Side-chain replacements in a nanobody directed at a bacterial MaoC/PaaZ domain

The site on this bacterial MaoC/PaaZ C-terminal domain-containing protein posed a mixed chemical problem: a binder had to cover hydrophobic side chains from a helix and nearby strands while accommodating the backbone groups and charges around them. All structures and binding changes were computed by a model, and none was measured.

Target sequence: MAELTVGPISRETLQEFASASGDPNPIHVDPAAARAAGMDDVIVHGMFSMAQLGRLLTKSFSQEAIRSFRVSFVAPVPVGAALTCRGRVVDDTKVVLTAALPDGTTVARGEALIDTQEGTRRNRVREG

Starting nanobody: QVQLQESGGGLVQAGGSLRLSCAASGSTLRLYEVGWYRQAPGKEREQVAGINPNGYAKYADSVKGRFTISRDNDTVYLQMNSLKPEDTAVYYCAASRDFFGGGEHEYDYWGQGTQVTVSS

Numbering ran sequentially along each chain. Initially, binder L31 in CDR1, P53 in CDR2 and F99 in CDR3 gathered around target F61. Binder N54, R97 and F99 made backbone hydrogen bonds with target S60, V89 and G87, respectively. Each step modified the best design so far, called the template.

Step 1 combined R97Y and D98Q in CDR3, and the predicted interaction with the target suffered. Binder R97 had lain against target R88 despite their like charges, while D98 formed a salt bridge with it. The variant could not be placed reliably. Losing the bridge may have outweighed any relief of repulsion, and the starting design remained the template.

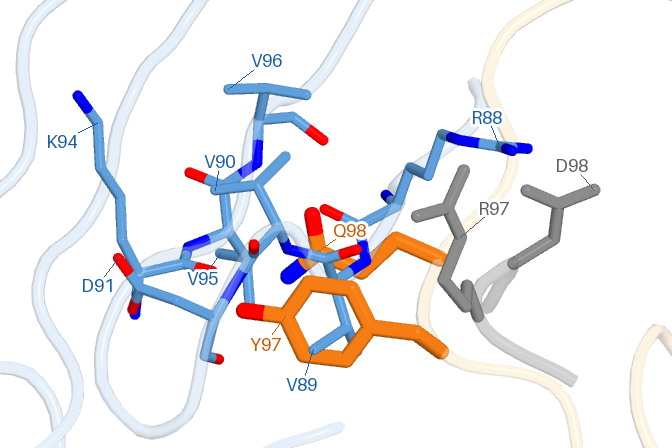
R97Y and D98Q are overlaid on the earlier pose near target R88 and V89, with old side chains gray, new ones orange and target residues blue. In every panel, a dashed line is a polar contact in that particular model; the discussion ignores those that don't recur across predictions.

What F99L and H105E did in step 2 was boost predicted binding. The smaller L99 kept the backbone bond to target G87 and the packing against S60, F61 and V95, but relinquished L56, R88 and L97. Binder position 105, also in CDR3, had no lasting contact before or after. The nanobody shifted, and its D108 gained a salt bridge with target R88, suggesting that leucine allowed a better seating. Both replacements entered the template.

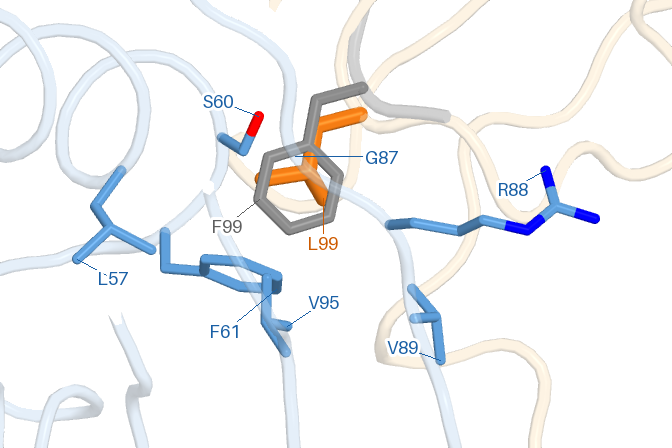
F99L is shown among target S60, F61, G87 and V95.

With N52D in CDR2 and G102S in CDR3, the step 3 complex was predicted to bind more tightly than the template. Binder N52 had hydrogen-bonded to the backbone of target K59, which D52 only grazed, and position 102 stayed clear of the target. Elsewhere, binder L31 reached target K94, and N54 added a hydrogen bond to the S60 backbone. These adjustments, or attraction between aspartate and lysine, may have explained the gain. Both replacements were kept.

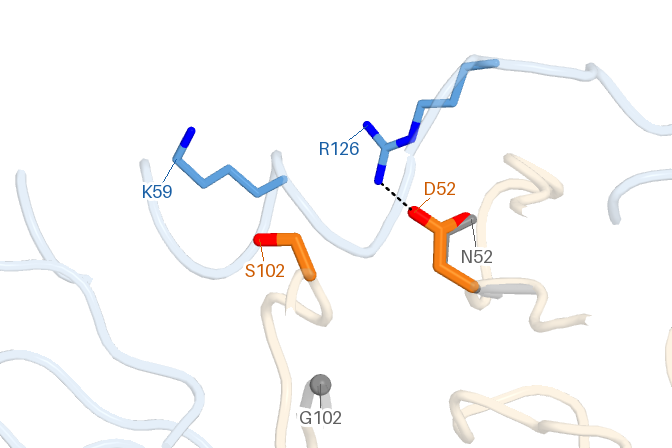
N52D and G102S are shown with target K59 and R126, the old binder overlaid on the new pose.

Step 4 introduced T28H and L99I, and the modelled interaction suffered. In CDR1, H28 preserved threonine's contact with target D92, hydrogen-bonded to its backbone and reached T116. Binder I99 added packing against target L56, L57 and R88 and a bond to S60, although L31 lost target K94. The richer contacts did not explain the decline, and the template stood.

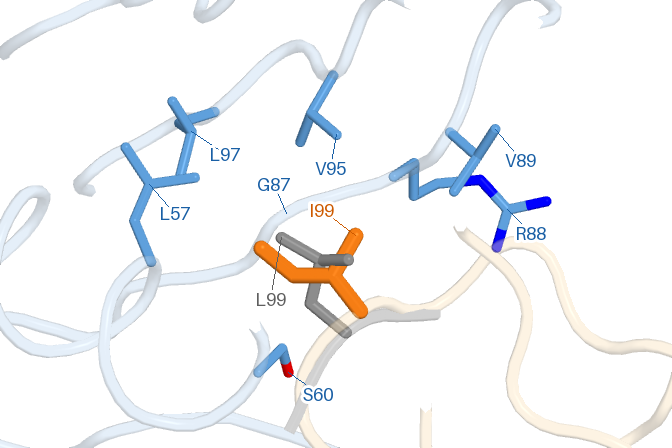
L99I is shown beside target L57, S60, G87 and V95.

The effect of I51Q and A57D in step 5 was to reduce predicted binding sharply. Neither CDR2 position had engaged the target, and the new side chains merely brushed target N123 and, for D57, R124. Binder T28 lost target D92, L31 lost K94, and N54 lost a bond to S60. Polar groups at these formerly hydrophobic positions may have disturbed the support for the loops. Neither was retained.

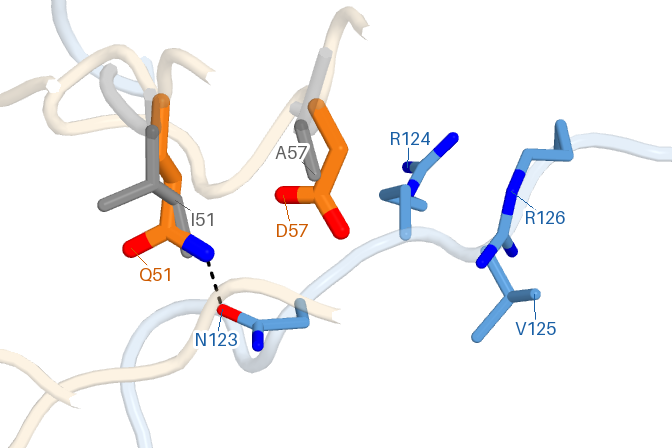
I51Q and A57D are shown near target N123 and R124.

In step 6, the complex carrying R30M and F100Y was expected to bind less tightly than the template. In CDR1, M30 still touched target T116 but lacked arginine's hydrogen bond to the E118 backbone. In CDR3, Y100 kept target K59 and gained a backbone bond to S60, but gave up phenylalanine's contacts with A2 and L56. Binder L31 also lost target K94. Either the missing bond or the reduced nonpolar packing could have been responsible, and the pair was dropped.

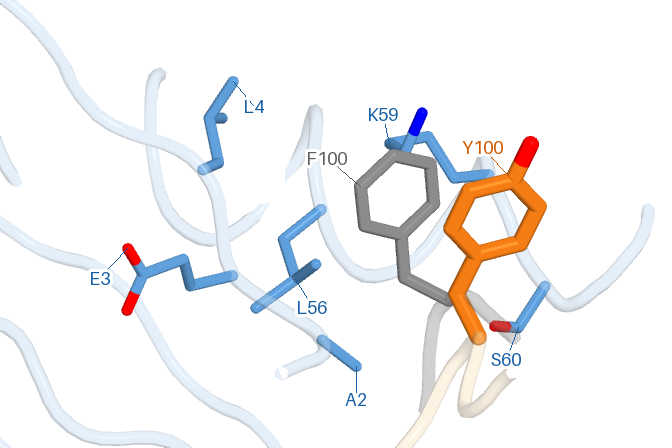
F100Y is shown with target A2, L56, K59 and S60.

Step 7 brought together S27G, N54D and E104I, and the predicted interaction suffered greatly. Binder S27 had hydrogen-bonded to target D92, and N54 to the backbone of S60 and S62, whereas E104 had no stable partner. No dependable arrangement emerged for the variant. An aspartate side chain cannot donate hydrogen bonds to backbone carbonyls as asparagine can, a plausible but unisolated cause. The template was unchanged.

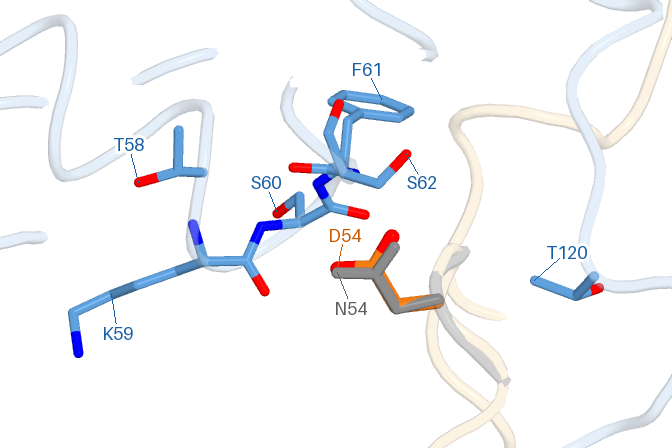
N54D is overlaid on the earlier pose beside target K59, S60, F61 and S62.

What R30K and L99W did in step 8 was reduce computed binding severely. Binder R30 had contacted target T116 and E118, and L99 had nestled against F61, G87 and V95. The variant's position was too uncertain to assign new contacts. Tryptophan was probably too bulky for leucine's place, although the shorter reach of lysine may have contributed. Both were discarded.

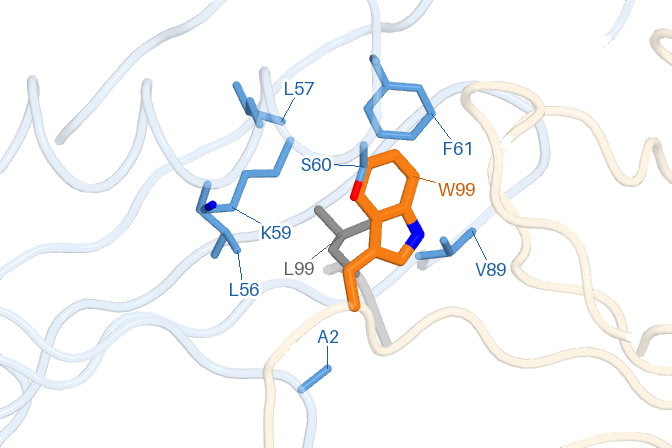
L99W is overlaid on the earlier pose among target L56, S60, F61 and V89.

The step 9 complex, with G26Y and L99F, was modelled as binding less tightly than the template. In CDR1, Y26 skimmed target D92, where glycine had made no steady contact. The restored F99 touched more of the target, including R88 and V89, but its backbone bonded to M1 instead of G87. The result agreed with step 2 in suggesting a preference for leucine, which stayed in the unchanged template.

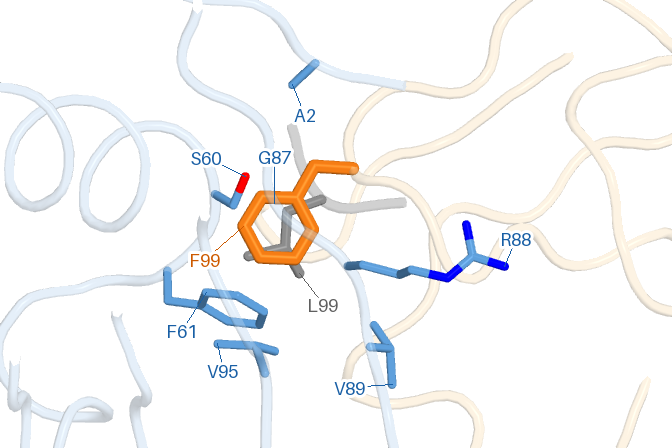
L99F is shown with target F61, G87, R88, V89 and V95.

Step 10 paired L31Y with D52P, and the computed interaction suffered heavily. Binder L31 had been surrounded by target F61, V89, D92, T93, K94 and I114, while D52 lay at the margin by K59. The variant found no convincing placement. Tyrosine may have overfilled leucine's niche, or proline may have distorted CDR2. Neither was carried forward.

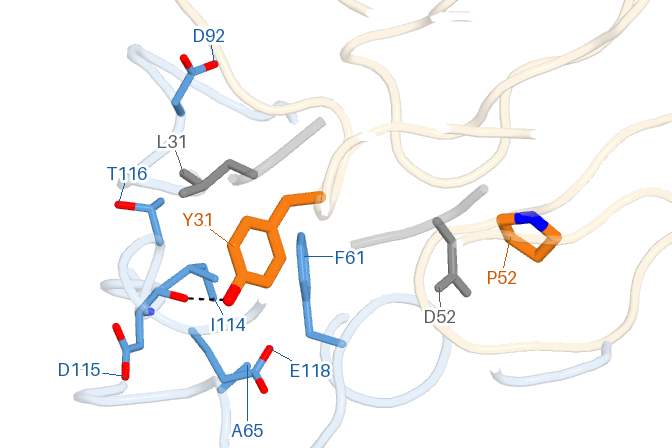
L31Y and D52P are shown with target F61, D92 and I114.

In step 11, L31T, P53K and R97N together reduced predicted binding by a large margin. They removed the leucine and proline flanking target F61 and the arginine lying along target R88 and V89, and no trustworthy new contacts could be assigned. Polar or charged groups probably made poor neighbours for F61. With step 10, this suggested that binder position 31 needed both leucine's size and its hydrophobicity, although neither step isolated it. The template was retained.

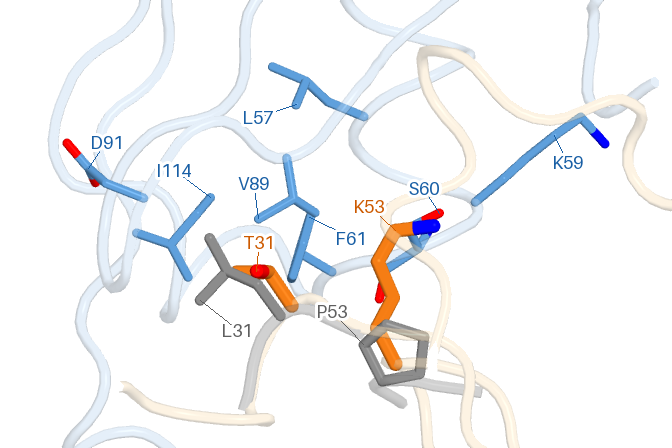
L31T and P53K are overlaid on the earlier pose near target S60, F61, V89 and I114.

With F100I, G101P and E106D in CDR3, the step 12 complex was predicted to bind more tightly than the template. Binder I100 kept target A2 and L56 and exchanged K59 for E3 and L4. Previously without stable contacts, position 101 now grazed target A2, and position 106 grazed M1 and A2. Isoleucine may have fitted the nonpolar surface at L4 and L56 better, and proline may have stiffened the loop. All three joined the template.

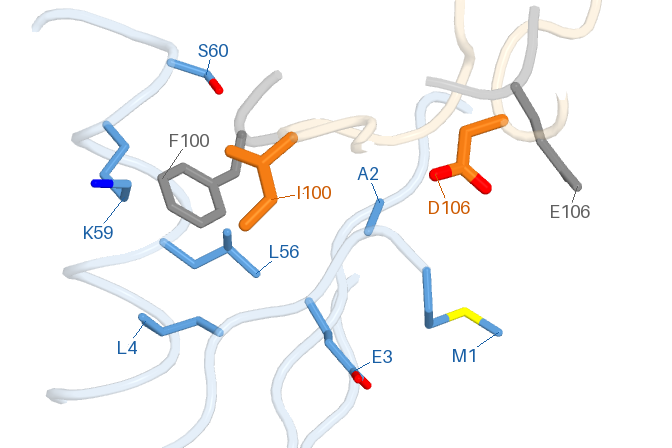
F100I and E106D are shown with target M1, A2, E3, L4 and L56.

Step 13 made the replacements R97K, D106E and D108G, and the modelled interaction suffered. Binder K97 kept the backbone pairing with target V89 but lost arginine's further bond there and its packing against R88. G108 could not form the salt bridge to target R88. Binder N54 and L99 also lost hydrogen bonds around target K59 and S60. New packing of binder E106 against target M1 and A2, and of R71 against T120, apparently failed to compensate. The variant was set aside.

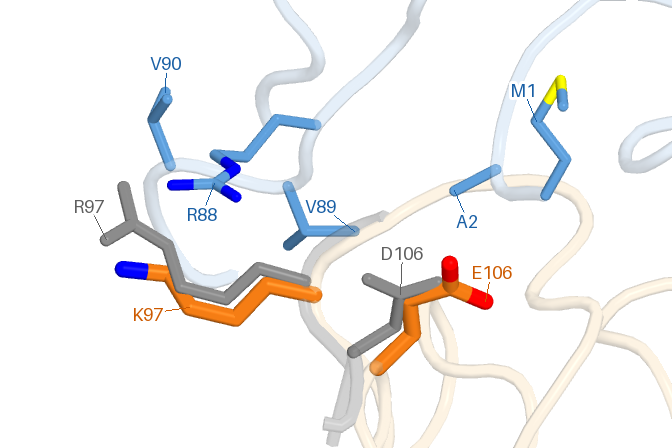
R97K and D106E are shown with target M1, A2, R88 and V89.

What E33D in CDR1 and K58N in CDR2 did in step 14 was leave predicted binding about as it was. Both positions had touched target M1 in the starting design, but neither held a steady contact in the template or the variant, which probably explained the tolerance. Binder S102 lost a hydrogen bond to the target M1 backbone at little apparent cost. The template was not replaced.

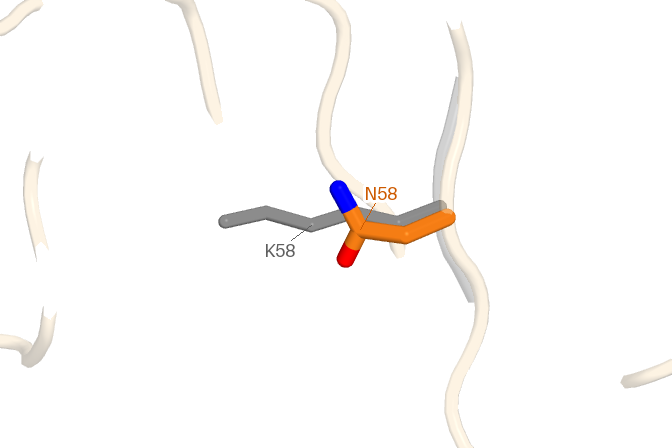
K58N is shown with no target residue close enough to be drawn.

In step 15, the complex bearing I100A and D108F was expected to bind less tightly than the template. The short A100 only brushed the surface that isoleucine had covered and no longer reached target L4, while F108 forfeited the salt bridge to R88. Binder D106 gained contacts with target M1 and A2, but binder N54, R97 and L99 all lost hydrogen bonding. Poorer packing and the missing charge were both plausible causes, and neither replacement was adopted.

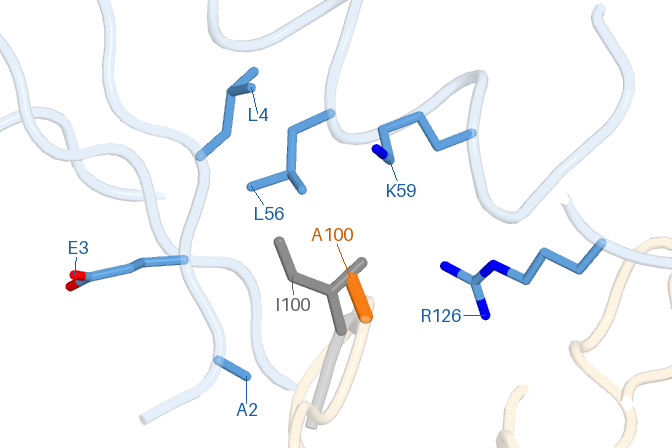
I100A is shown with target A2, E3, L4 and L56.

The best design was therefore that of step 12, carrying N52D, F99L, F100I, G101P, G102S, H105E and E106D. It was predicted to bind far better than the starting nanobody, with moderate confidence in the modelled interface.

Best design: QVQLQESGGGLVQAGGSLRLSCAASGSTLRLYEVGWYRQAPGKEREQVAGIDPNGYAKYADSVKGRFTISRDNDTVYLQMNSLKPEDTAVYYCAASRDLIPSGEEDYDYWGQGTQVTVSS

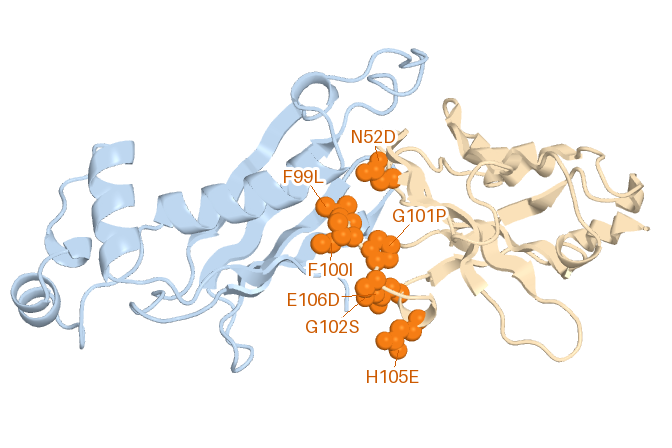
The whole final complex is shown with the target pale blue, the binder pale orange and side chains differing from the start as orange spheres.

Because replacements always came in groups, preferences at individual positions remained inferences. The predictions favored medium-sized aliphatic side chains at the centre: binder L31 against target F61, V89 and I114, L99 against L56, F61 and V95, and I100 against L4 and L56, with P53 also covering F61. Around them they favored hydrogen bonding, from binder N54 to the target backbone at K59, S60 and S62, from R97 and L99 to the strand at V89 and G87, from R30 to E118, and from S27 to D92. They also favored acidic residues at binder positions 98 and 108, facing target R88. They disfavored designs with aromatic residues at 31, 99 or 100, isoleucine at 99, alanine at 100, polar replacements at 31, 51, 53 and 57, or aspartate at 54, as well as those that removed an acidic partner of R88.